The target is a GNAT family acetyltransferase from Kocuria: MADIAAEDREFLSDPAGRVVLGLDGTGEPAGFATVCDGPQRWELQFEPGLQPERELVKLYVLERLHGSGLGRQLLDEAVEGHDPVYLWIMAGNARAEAFYAKNGFERIGPAYQADGPWSGQETFRMRRS

The starting binder is a nanobody, numbered sequentially rather than by an antibody scheme: DVQLVESGGGLVQPGGSLRLSCAASGFTISSYNMGWFRQAPGKEREFIGAIRANSNIIYYAVSEKGRFTISRDNSKNTLYLQMNSLRPEDTAVYYCAANANASLSVTDANNYDYWGQGTLVTVSS

Here is the predicted structure of the unmutated complex.
């Protein structure tokens, strides 16, 4: 049983977990965001003392809609406004980092060495209050 | 007078599909937060998904990823819940709900002022 599969099952059974789907003008799926009450189990291997806080798990927008405002709309709807929320991001993902910074997120805490498929890369958290 | 009437429930075998309808009258559904909830015997009412007023943003509970689809037909003033790959644990009374205050959380049943009477879905061989 892979650790990823166990994390997926825990997230999928989380009653606080939500998926927000955005449609384009023709009614077709164009992006989505997912949130949960973090931390997820895998995060504790990096920082065992993480306290419960709302977490943006995924934010995806079709490439043809980058720059359209859909990403910001999905983010705002998923976090429902003003609650504190954090996320994990890979170092070197300048587009995502710029997007989150523009939307009020700031880097918090140290960078950690990613493992598994992302070995050799660093990850860190960003947070918006 | 505001009314919501669910229909489309029934008995279906595991793996089957159903489409539930919620016909609304007394208000325009595109101007209201519209949600689907369900309640199985002995359990609390459970959020399934919702569409926020004046929006193309649809919320789903994570547990229903990919199996259930919510849509809104404004010309018929009707909300739909398409349910695929049904399982015995989906057996419940399904409710449509509405709330006029677009700024309230759509996932909290207590934020909905209007409820239909419910339609029973039974998933059994």
């Amino acid at each position: 049983m892979a650790d990823i599969a166990a994390e997926d099952r825990e997230f999928l059974s989380d009653p606080a977990g939500r998926v927000v789907l955005g449609l384009d003008g023709t009614g077709e799926p164009a992006g989505f965001a997912t949130v949960c009450d973090g931390p997820q189990r895998w995060e504790l291997q990096f920082e065992p003392g993480l306290q419960p806080e709302r977490e943006l798990v995924k934010l995806y927008v079709l490439e043809r809609l980058h720059g359209s405002g859909l990403g910001r709309q999905l983010l705002d709807e998923a976090v429902e406004g003003h609650d504190p929320v954090y996320l994990w991001i890979m170092a070197g993902n300048a587009r995502a980092e710029a997007f989150y910074a523009k939307n009020g997120f700031e880097r918090i805490g140290p960078a950690y060495q990613a493992d598994g498929p992302w070995s050799g890369q660093e990850t860190f958290r960003m947070r918006r209050s | 007078d505001v009314q919501l009437v669910e229909s489309g429930g029934g008995l279906v075998q595991p793996g089957g599909s159903l489409r539930l309808s919620c016909a609304a009258s007394g208000f325009t559904i595109s101007s209201y937060n519209m949600g689907w909830f369900r309640q199985a015997p002995g359990k609390e009412r459970e959020f399934i998904g919702a569409i926020r007023a004046n929006s193309n943003i649809i919320y789903y509970a994570v547990s229903e990823k990919g199996r259930f689809t919510i849509s809104r037909d404004n010309s018929k003033n009707t909300l739909y819940l398409q349910m695929n790959s049904l399982r015995p644990e989906d057996t419940a009374v399904y409710y449509c709900a509405a709330n006029a205050n677009a700024s309230l959380s759509v996932t909290d049943a207590n934020n909905y002022d209007y409820w239909g009477q419910g339609t029973l879905v039974t998933v059994s061989s």

The site combines a target strand, Arg18 to Leu23, with a helix carrying Gln73 and Glu77 and a loop carrying Glu80. Binder residues Ile58 and Tyr60 pair with the strand through backbone hydrogen bonds to Leu21 and Val19, while framework Val62 rests near target Leu12 and Gly17. From CDR2, Arg52, Ile57 and Tyr59 gather around target Glu77. From CDR3, Ser105 hydrogen-bonds to target Glu80 and Thr107 lies against target Arg18. All the structures and binding effects that follow, however plausible, are computed rather than measured.

The first step combines I29F and T107Q, and the predicted effect is positive. Where binder Thr107 simply leans on target Arg18, the longer glutamine forms a hydrogen bond. Binder Val62 gains contact with target Val19, although Tyr59 loses its bond to the side chain of target Glu77. Position 29, in CDR1, makes no lasting contact in either form, but its contribution cannot be separated out. This variant becomes the incumbent, the best design so far and the basis for further mutations.

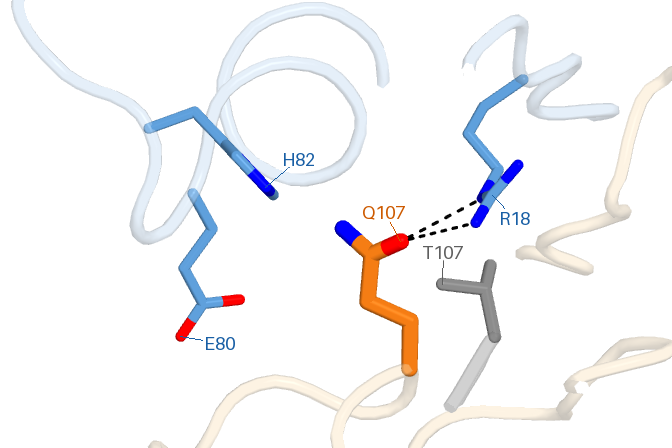
T107Q beside target Arg18, Glu80 and His82, with the old side chain in gray, the new in orange and target residues in blue. These views use one predicted model apiece and draw its polar contacts as dashes; the text goes by what most predictions agree on, which may be fewer bonds.

Next, R52D, S103G and Q107T are predicted to weaken binding greatly. The incumbent's Arg52 forms salt bridges with target Glu77 and Glu80, so an aspartate would replace attraction with like charge. That is a reasonable suspect, but the variant cannot be placed reliably on the target, and it is discarded.

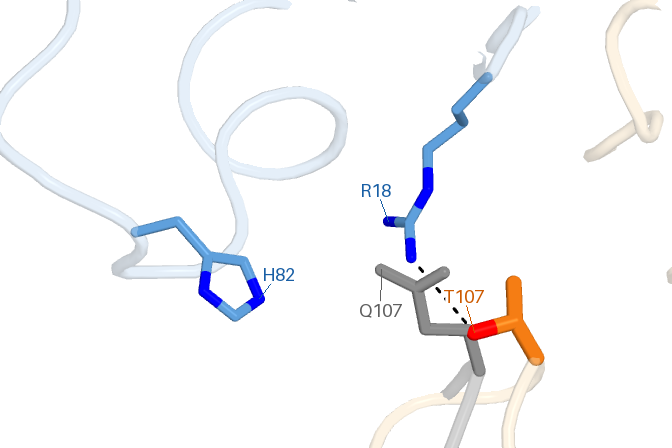
Q107T with target Arg18 and His82.

With N33D, Y59H and D108S, the predicted effect is strongly positive, and all three enter the incumbent. Binder His59 keeps the tyrosine's contact with target Val20 and Glu77, gives up that with Arg18, and adds a hydrogen bond to Glu77. The smaller ring may fit its polar atoms better between strand and helix. Binder Ile58 also settles against target Leu21, and binder Gln107 against target Arg18. Positions 33 and 108 have no persistent partner, though they could act indirectly.

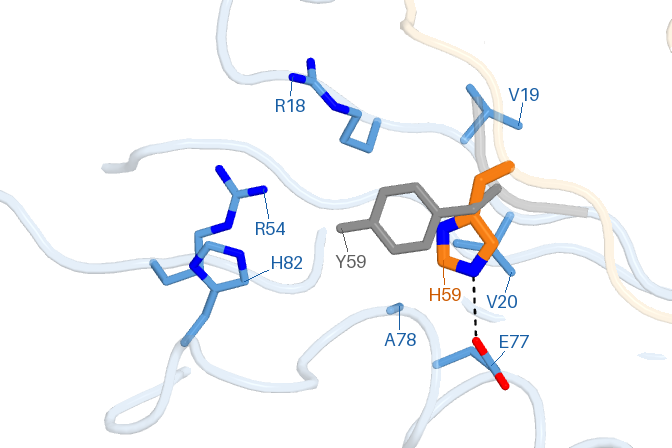
Y59H among target Arg18, Val20 and Glu77.

A step made of R52D, H59Y and Q107T has a strongly negative predicted effect. No dependable complex emerges, so only the old contacts can guide interpretation. The mutations remove the binder's salt bridges from Arg52 and alter its hydrogen-bonding partners for target Glu77 and Arg18. Repulsion between Asp52 and the target's glutamates is again a possible cause.

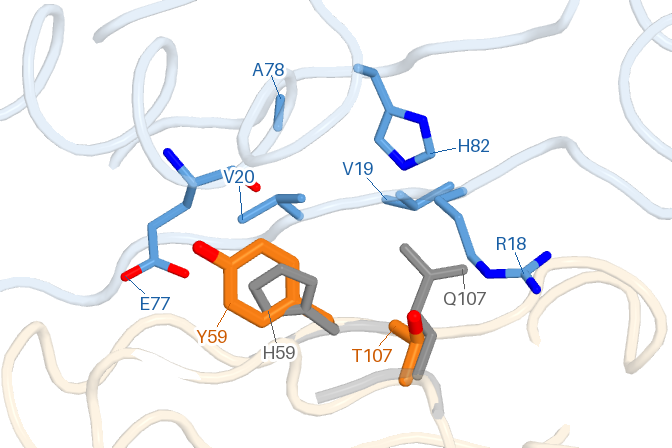
H59Y and Q107T laid onto the earlier design's pose, with target Arg18, Val20, Glu77 and His82.

S55T with H59Y is also predicted to weaken binding sharply, leaving the binding geometry uncertain. Binder Ser55 only grazes target Leu23, whereas His59 sits against target Val20 and bonds to Glu77. Losing the histidine seems the likelier cause, although a branched threonine could also disturb CDR2.

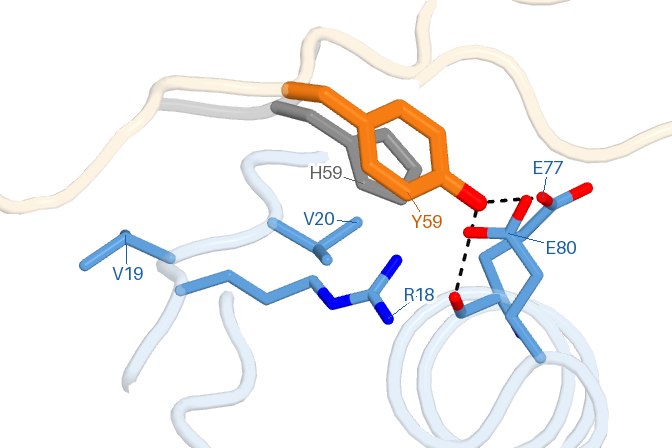
H59Y near target Arg18, Val20, Glu77 and Glu80.

The pair S30N and Q107T is predicted to strengthen binding and gives a new incumbent. Binder Thr107 still touches target Arg18 but lacks the glutamine's hydrogen bond. Binder His59 now contacts and bonds to that arginine as well as Glu77, and binder Ser105 bonds to target Glu80. The shorter side chain at 107 may free the arginine for the histidine. Asn30 makes no steady contact, yet since both directions of the exchange at 107 have accompanied gains, the CDR1 mutations may matter too.

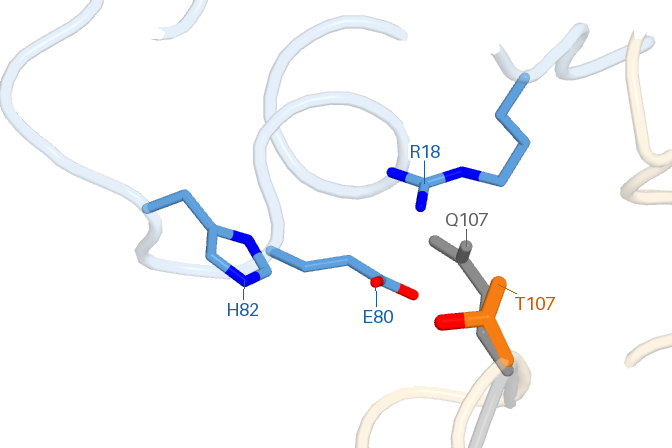
Q107T alongside target Arg18, Glu80 and His82.

For S55Y and V106N, the predicted effect is negative. The binder's new tyrosine merely brushes target Leu23, and Asn106 gives up the valine's faint touch on target Glu80. Binder Phe47 and Val62 gain contacts with the strand, but His59 loses target Arg18 and Arg52 no longer lies against target Glu77. These indirect losses may outweigh the gains.

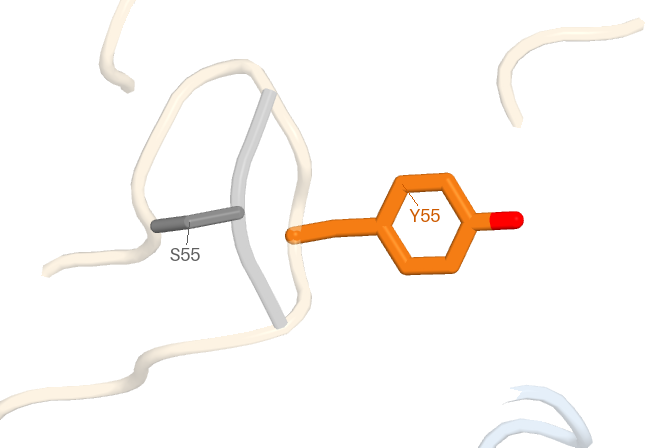
S55Y, with the old binder laid onto the new pose and no target residue close enough to draw.

Introducing I58Y and H59L is predicted to weaken binding severely. Binder Tyr58 preserves the backbone bond to target Leu21, while its side-chain contact shifts to Leu23. Binder Leu59 still covers target Val20 and Glu77, but its hydrocarbon side chain cannot hydrogen-bond to Arg18 or Glu77. Filling this space is probably not enough, though the bulkier residue at 58 may share the blame.

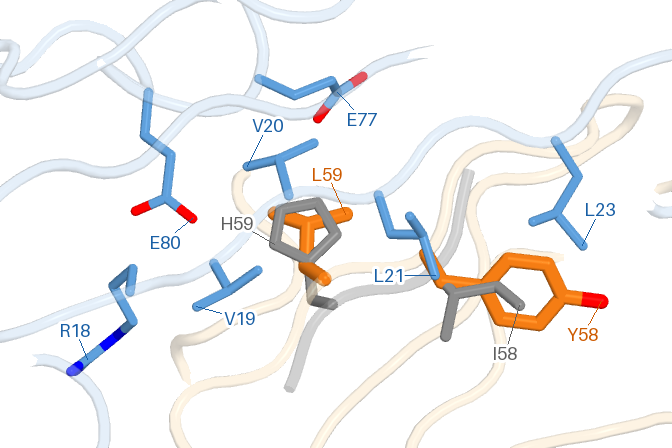
H59L and I58Y with target Arg18, Val20, Leu21, Leu23 and Glu77.

D33V together with H59Y has a large negative predicted effect. Binder Tyr59 bonds to both the side chain and backbone of target Glu77 but lets go of Arg18, which binder Phe47 now touches. Val33, like the aspartate before it, has no stable contact with the target. The cost may lie in the lost bond to the arginine, in an indirect effect of Val33, or in both.

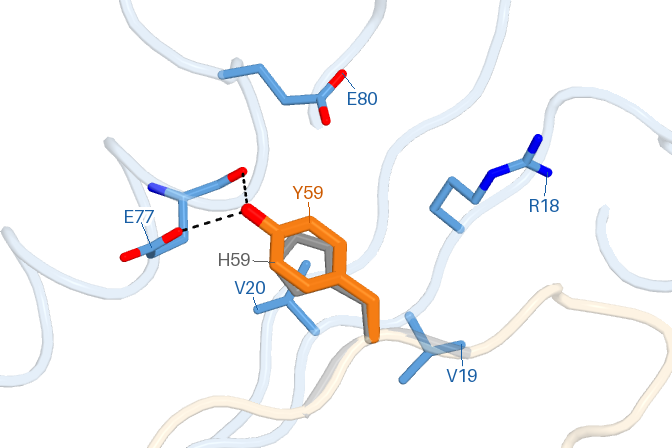
H59Y amid target Arg18, Val19, Val20, Glu77 and Glu80.

When N56L accompanies H59Y, the predicted effect is about neutral, and the incumbent stays. Binder Tyr59 again loses target Arg18 and bonds to Glu77, here also touching Glu80. Binder Leu56 retains the asparagine's backbone bond to target Leu23 and adds nonpolar contact with it. This meeting of leucines may offset a cost of the tyrosine, although neither mutation is tested alone.

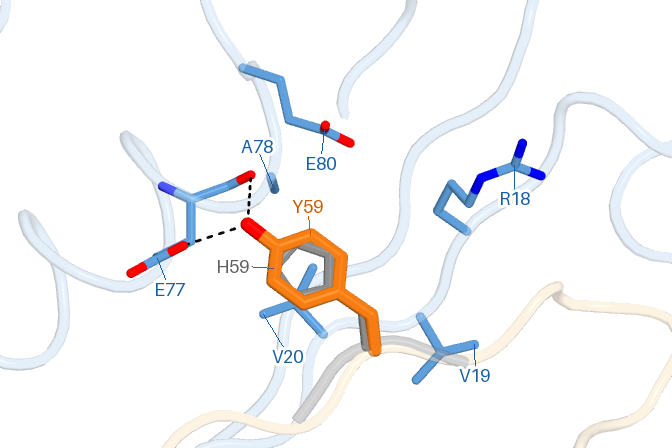
H59Y shown with target Arg18, Val20, Glu77, Ala78 and Glu80.

The mutations I57L and S105Y are predicted to weaken binding. On the target helix, binder Leu57 keeps Glu77 but loses Gln73, perhaps because it branches at a different carbon. Binder Tyr105 lies against target Glu80 and His82, bonding to the glutamate's backbone instead of its side chain. Meanwhile binder His59 gains contact with Glu80 and parts from target Arg18, so the added bulk may come at the expense of the existing polar network.

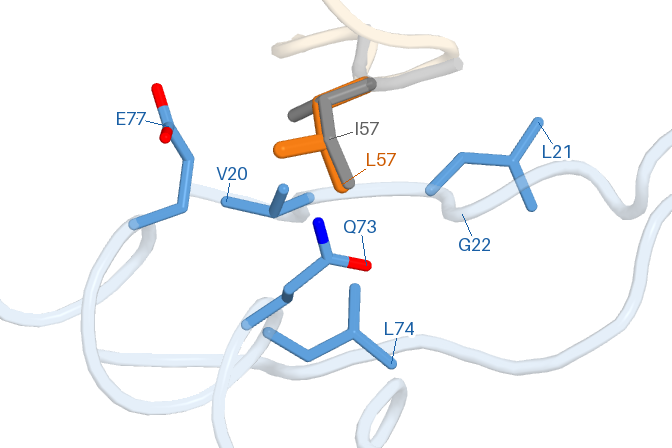
I57L near target Val20, Gln73, Leu74 and Glu77.

The step combining R52F, S55T and S105R has a strongly negative predicted effect. Phenylalanine cannot reproduce the salt bridge from binder Arg52 to target Glu77. An arginine at 105 might seem suited to target Glu80, but it is much longer than the serine that bonds there. Without a trustworthy model of the complex, these explanations remain tentative.

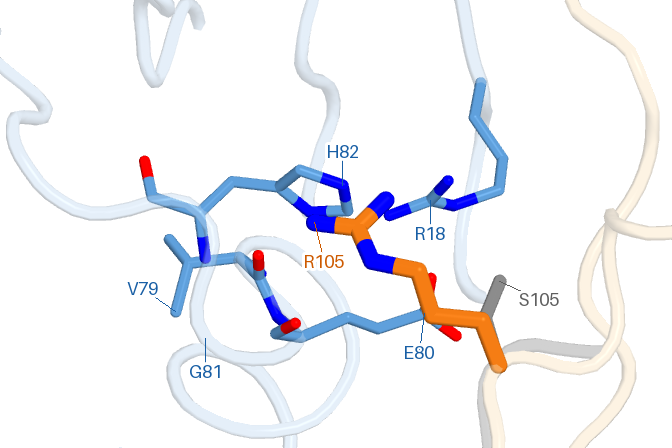
S105R laid onto the earlier design's pose, near target Arg18, Glu80 and His82.

Together, D33N, H59Y and S103G are predicted to weaken binding greatly. Binder Tyr59 engages target Val20, Glu77 and Glu80, but once more lacks the histidine's link to Arg18. Binder positions 33 and 103 make no sustained contact before or after. Since this step undoes N33D and Y59H while keeping Ser108, it suggests that the serine alone does not account for the earlier large gain.

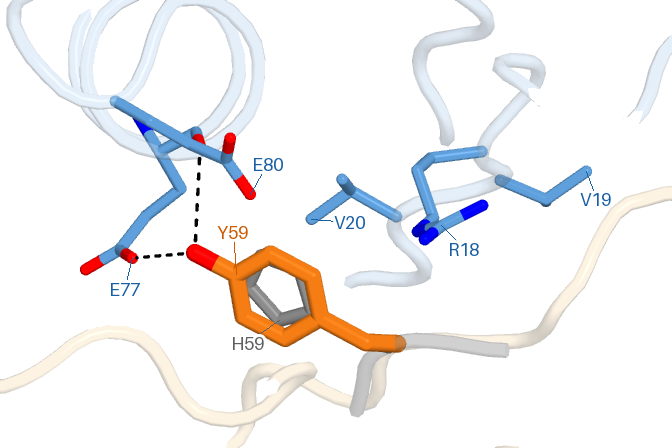
H59Y and the surrounding target residues Arg18, Val20, Glu77 and Glu80.

R52N with T107Y leaves predicted binding essentially unchanged, and neither is kept. Binder Asn52 only skims target Gln73 and Glu77, with no salt bridge, and the hydrogen bonds from binder His59 to target Arg18 and from binder Ser105 to target Glu80 disappear. In exchange, Tyr107 spreads against target Arg18 and His82, the backbone of binder Leu104 bonds to Glu80, and binder Phe47 and Val62 gain contacts with the strand. The lost interactions therefore appear replaceable when others compensate.

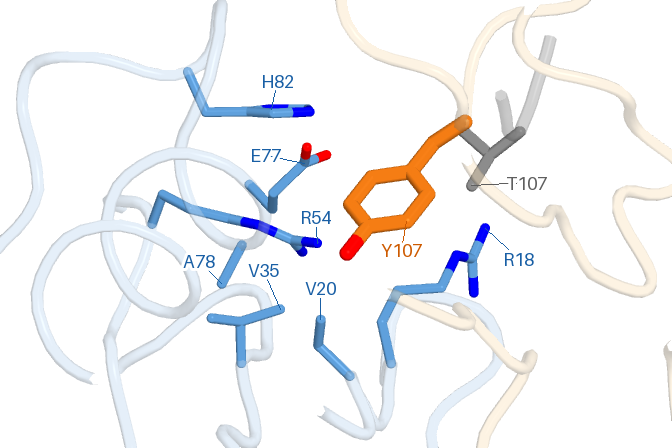
T107Y with target residues including Arg18, Glu77 and His82.

For R52N paired with H59R, the predicted effect is strongly negative. Binder Asn52 has no firm contact, and Arg59, although it forms a salt bridge with target Glu80, brings its positive charge close to target Arg18. Binder Val62 also loses a backbone bond to target Gly17. Repulsion plausibly compounds the loss of the salt bridge to target Glu77.

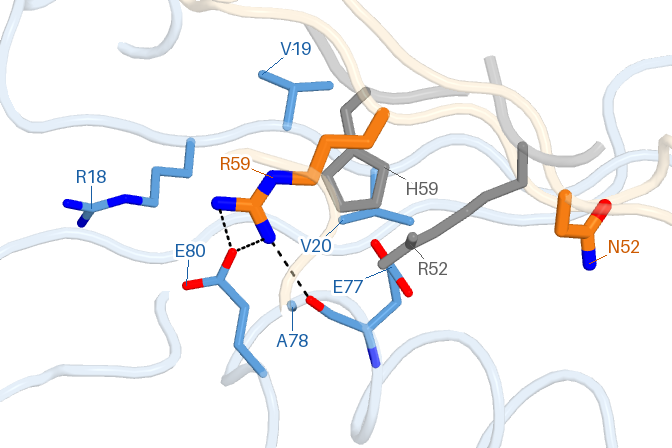
H59R and R52N near target Arg18, Val20, Glu77 and Glu80.

The combination of N56L, I58M and S105N has a roughly neutral predicted effect and is not adopted. The backbone bonds to target Leu21 and Leu23 survive. Binder Met58 touches both leucines, while Leu56 this time adds no packing of its own. Binder Asn105 trades target Glu80 for hydrogen bonds to Arg18 and His82, and binder Arg52 sits less snugly against target Glu77. Gains and losses seem to balance.

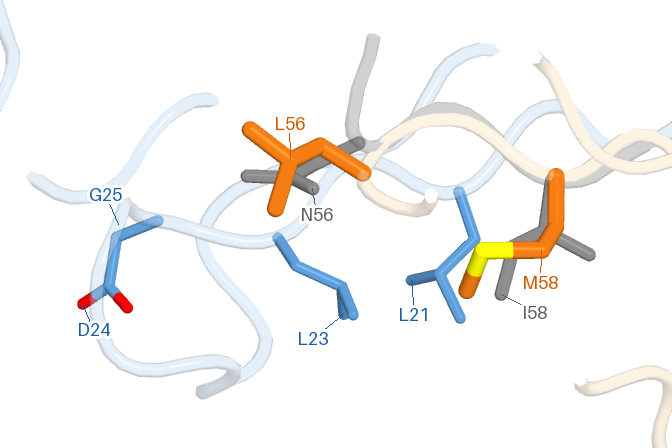
I58M and N56L beside target Leu21, Leu23, Asp24 and Gly25.

R52N and H59M are predicted to weaken binding by a wide margin, and yield no reliable bound arrangement. Asparagine lacks the arginine's charge, and methionine cannot replace the histidine's hydrogen bonds. Removing these polar partners of target Glu77 together may be more than the interface can absorb.

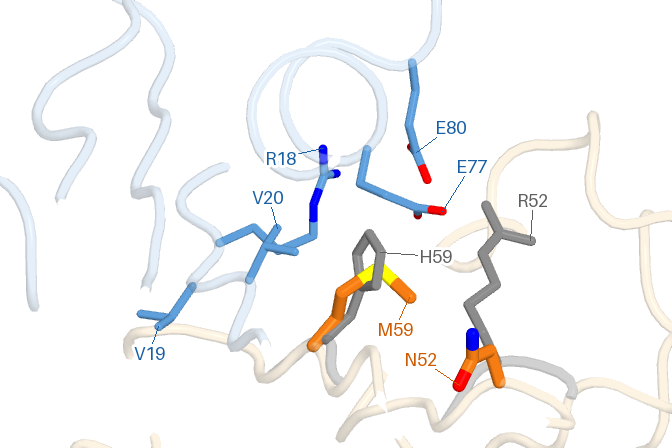
H59M and R52N laid onto the earlier design's pose, with target Arg18, Val20, Glu77 and Glu80.

With D33S and H59Y, the predicted effect is again large and negative. Binder Tyr59 holds target Val20 and Glu77 but not Arg18, and the side chain of binder Ile58 slips away from target Leu21. Every replacement of binder Asp33 has fared badly, which its lack of contacts does not explain, but each has come with H59Y, so the two effects remain entangled.

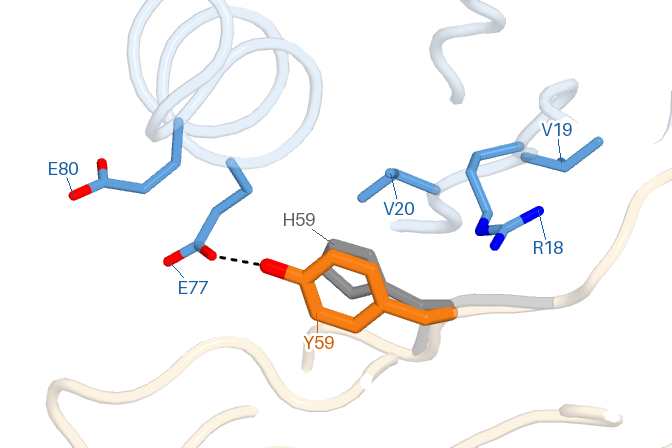
H59Y in the company of target Arg18, Val19, Val20, Glu77 and Glu80.

The best design overall is the incumbent established by S30N and Q107T. It differs from the start by I29F, S30N, N33D, Y59H and D108S, has a confidently modelled interface, and is predicted to bind far more strongly.

Its sequence is: DVQLVESGGGLVQPGGSLRLSCAASGFTFNSYDMGWFRQAPGKEREFIGAIRANSNIIHYAVSEKGRFTISRDNSKNTLYLQMNSLRPEDTAVYYCAANANASLSVTSANNYDYWGQGTLVTVSS

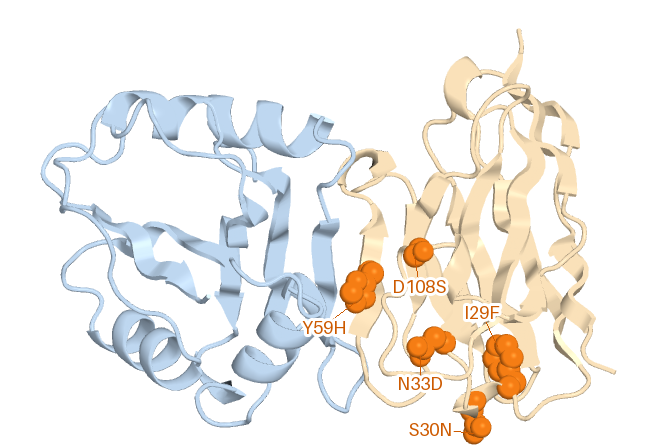
The whole final complex, with the target in pale blue, the binder in pale orange and side chains that differ from the start as orange spheres.

The predictions favor a binder that pairs its backbone with the target strand and offers polar partners to the charged residues beside it. Binder positions 56, 58, 60 and 62 supply the backbone bonds, to target Leu23, Leu21, Val19 and Gly17 respectively. Aliphatic side chains accompany this pairing: Ile57 against the helix, Ile58 against target Leu21, and Val62 against target Leu12, Asp14 and Gly17. Leucine at 56 and methionine at 58 appear tolerated in the combinations tried.

At the center, the favored residue is binder His59, compact and able to hydrogen-bond to both target Arg18 and Glu77 while covering Val20. Around it, the predictions favor a positive Arg52 for target Glu77, a small polar Ser105 for target Glu80, and Thr107 against target Arg18. Binder Phe29, Asn30, Asp33 and Ser108 belong to the best design, though direct contacts assign them no role.

The changes to avoid, all judged in combination with others, are an acidic or aromatic residue at 52, a nonpolar side chain or arginine at 59, and the joint loss of Asp33 and His59. Tyr59 matches the best design only alongside Leu56, and Asn52 only alongside Tyr107, which suggests that a binder giving up those central polar interactions needs new contacts elsewhere to hold its predicted affinity.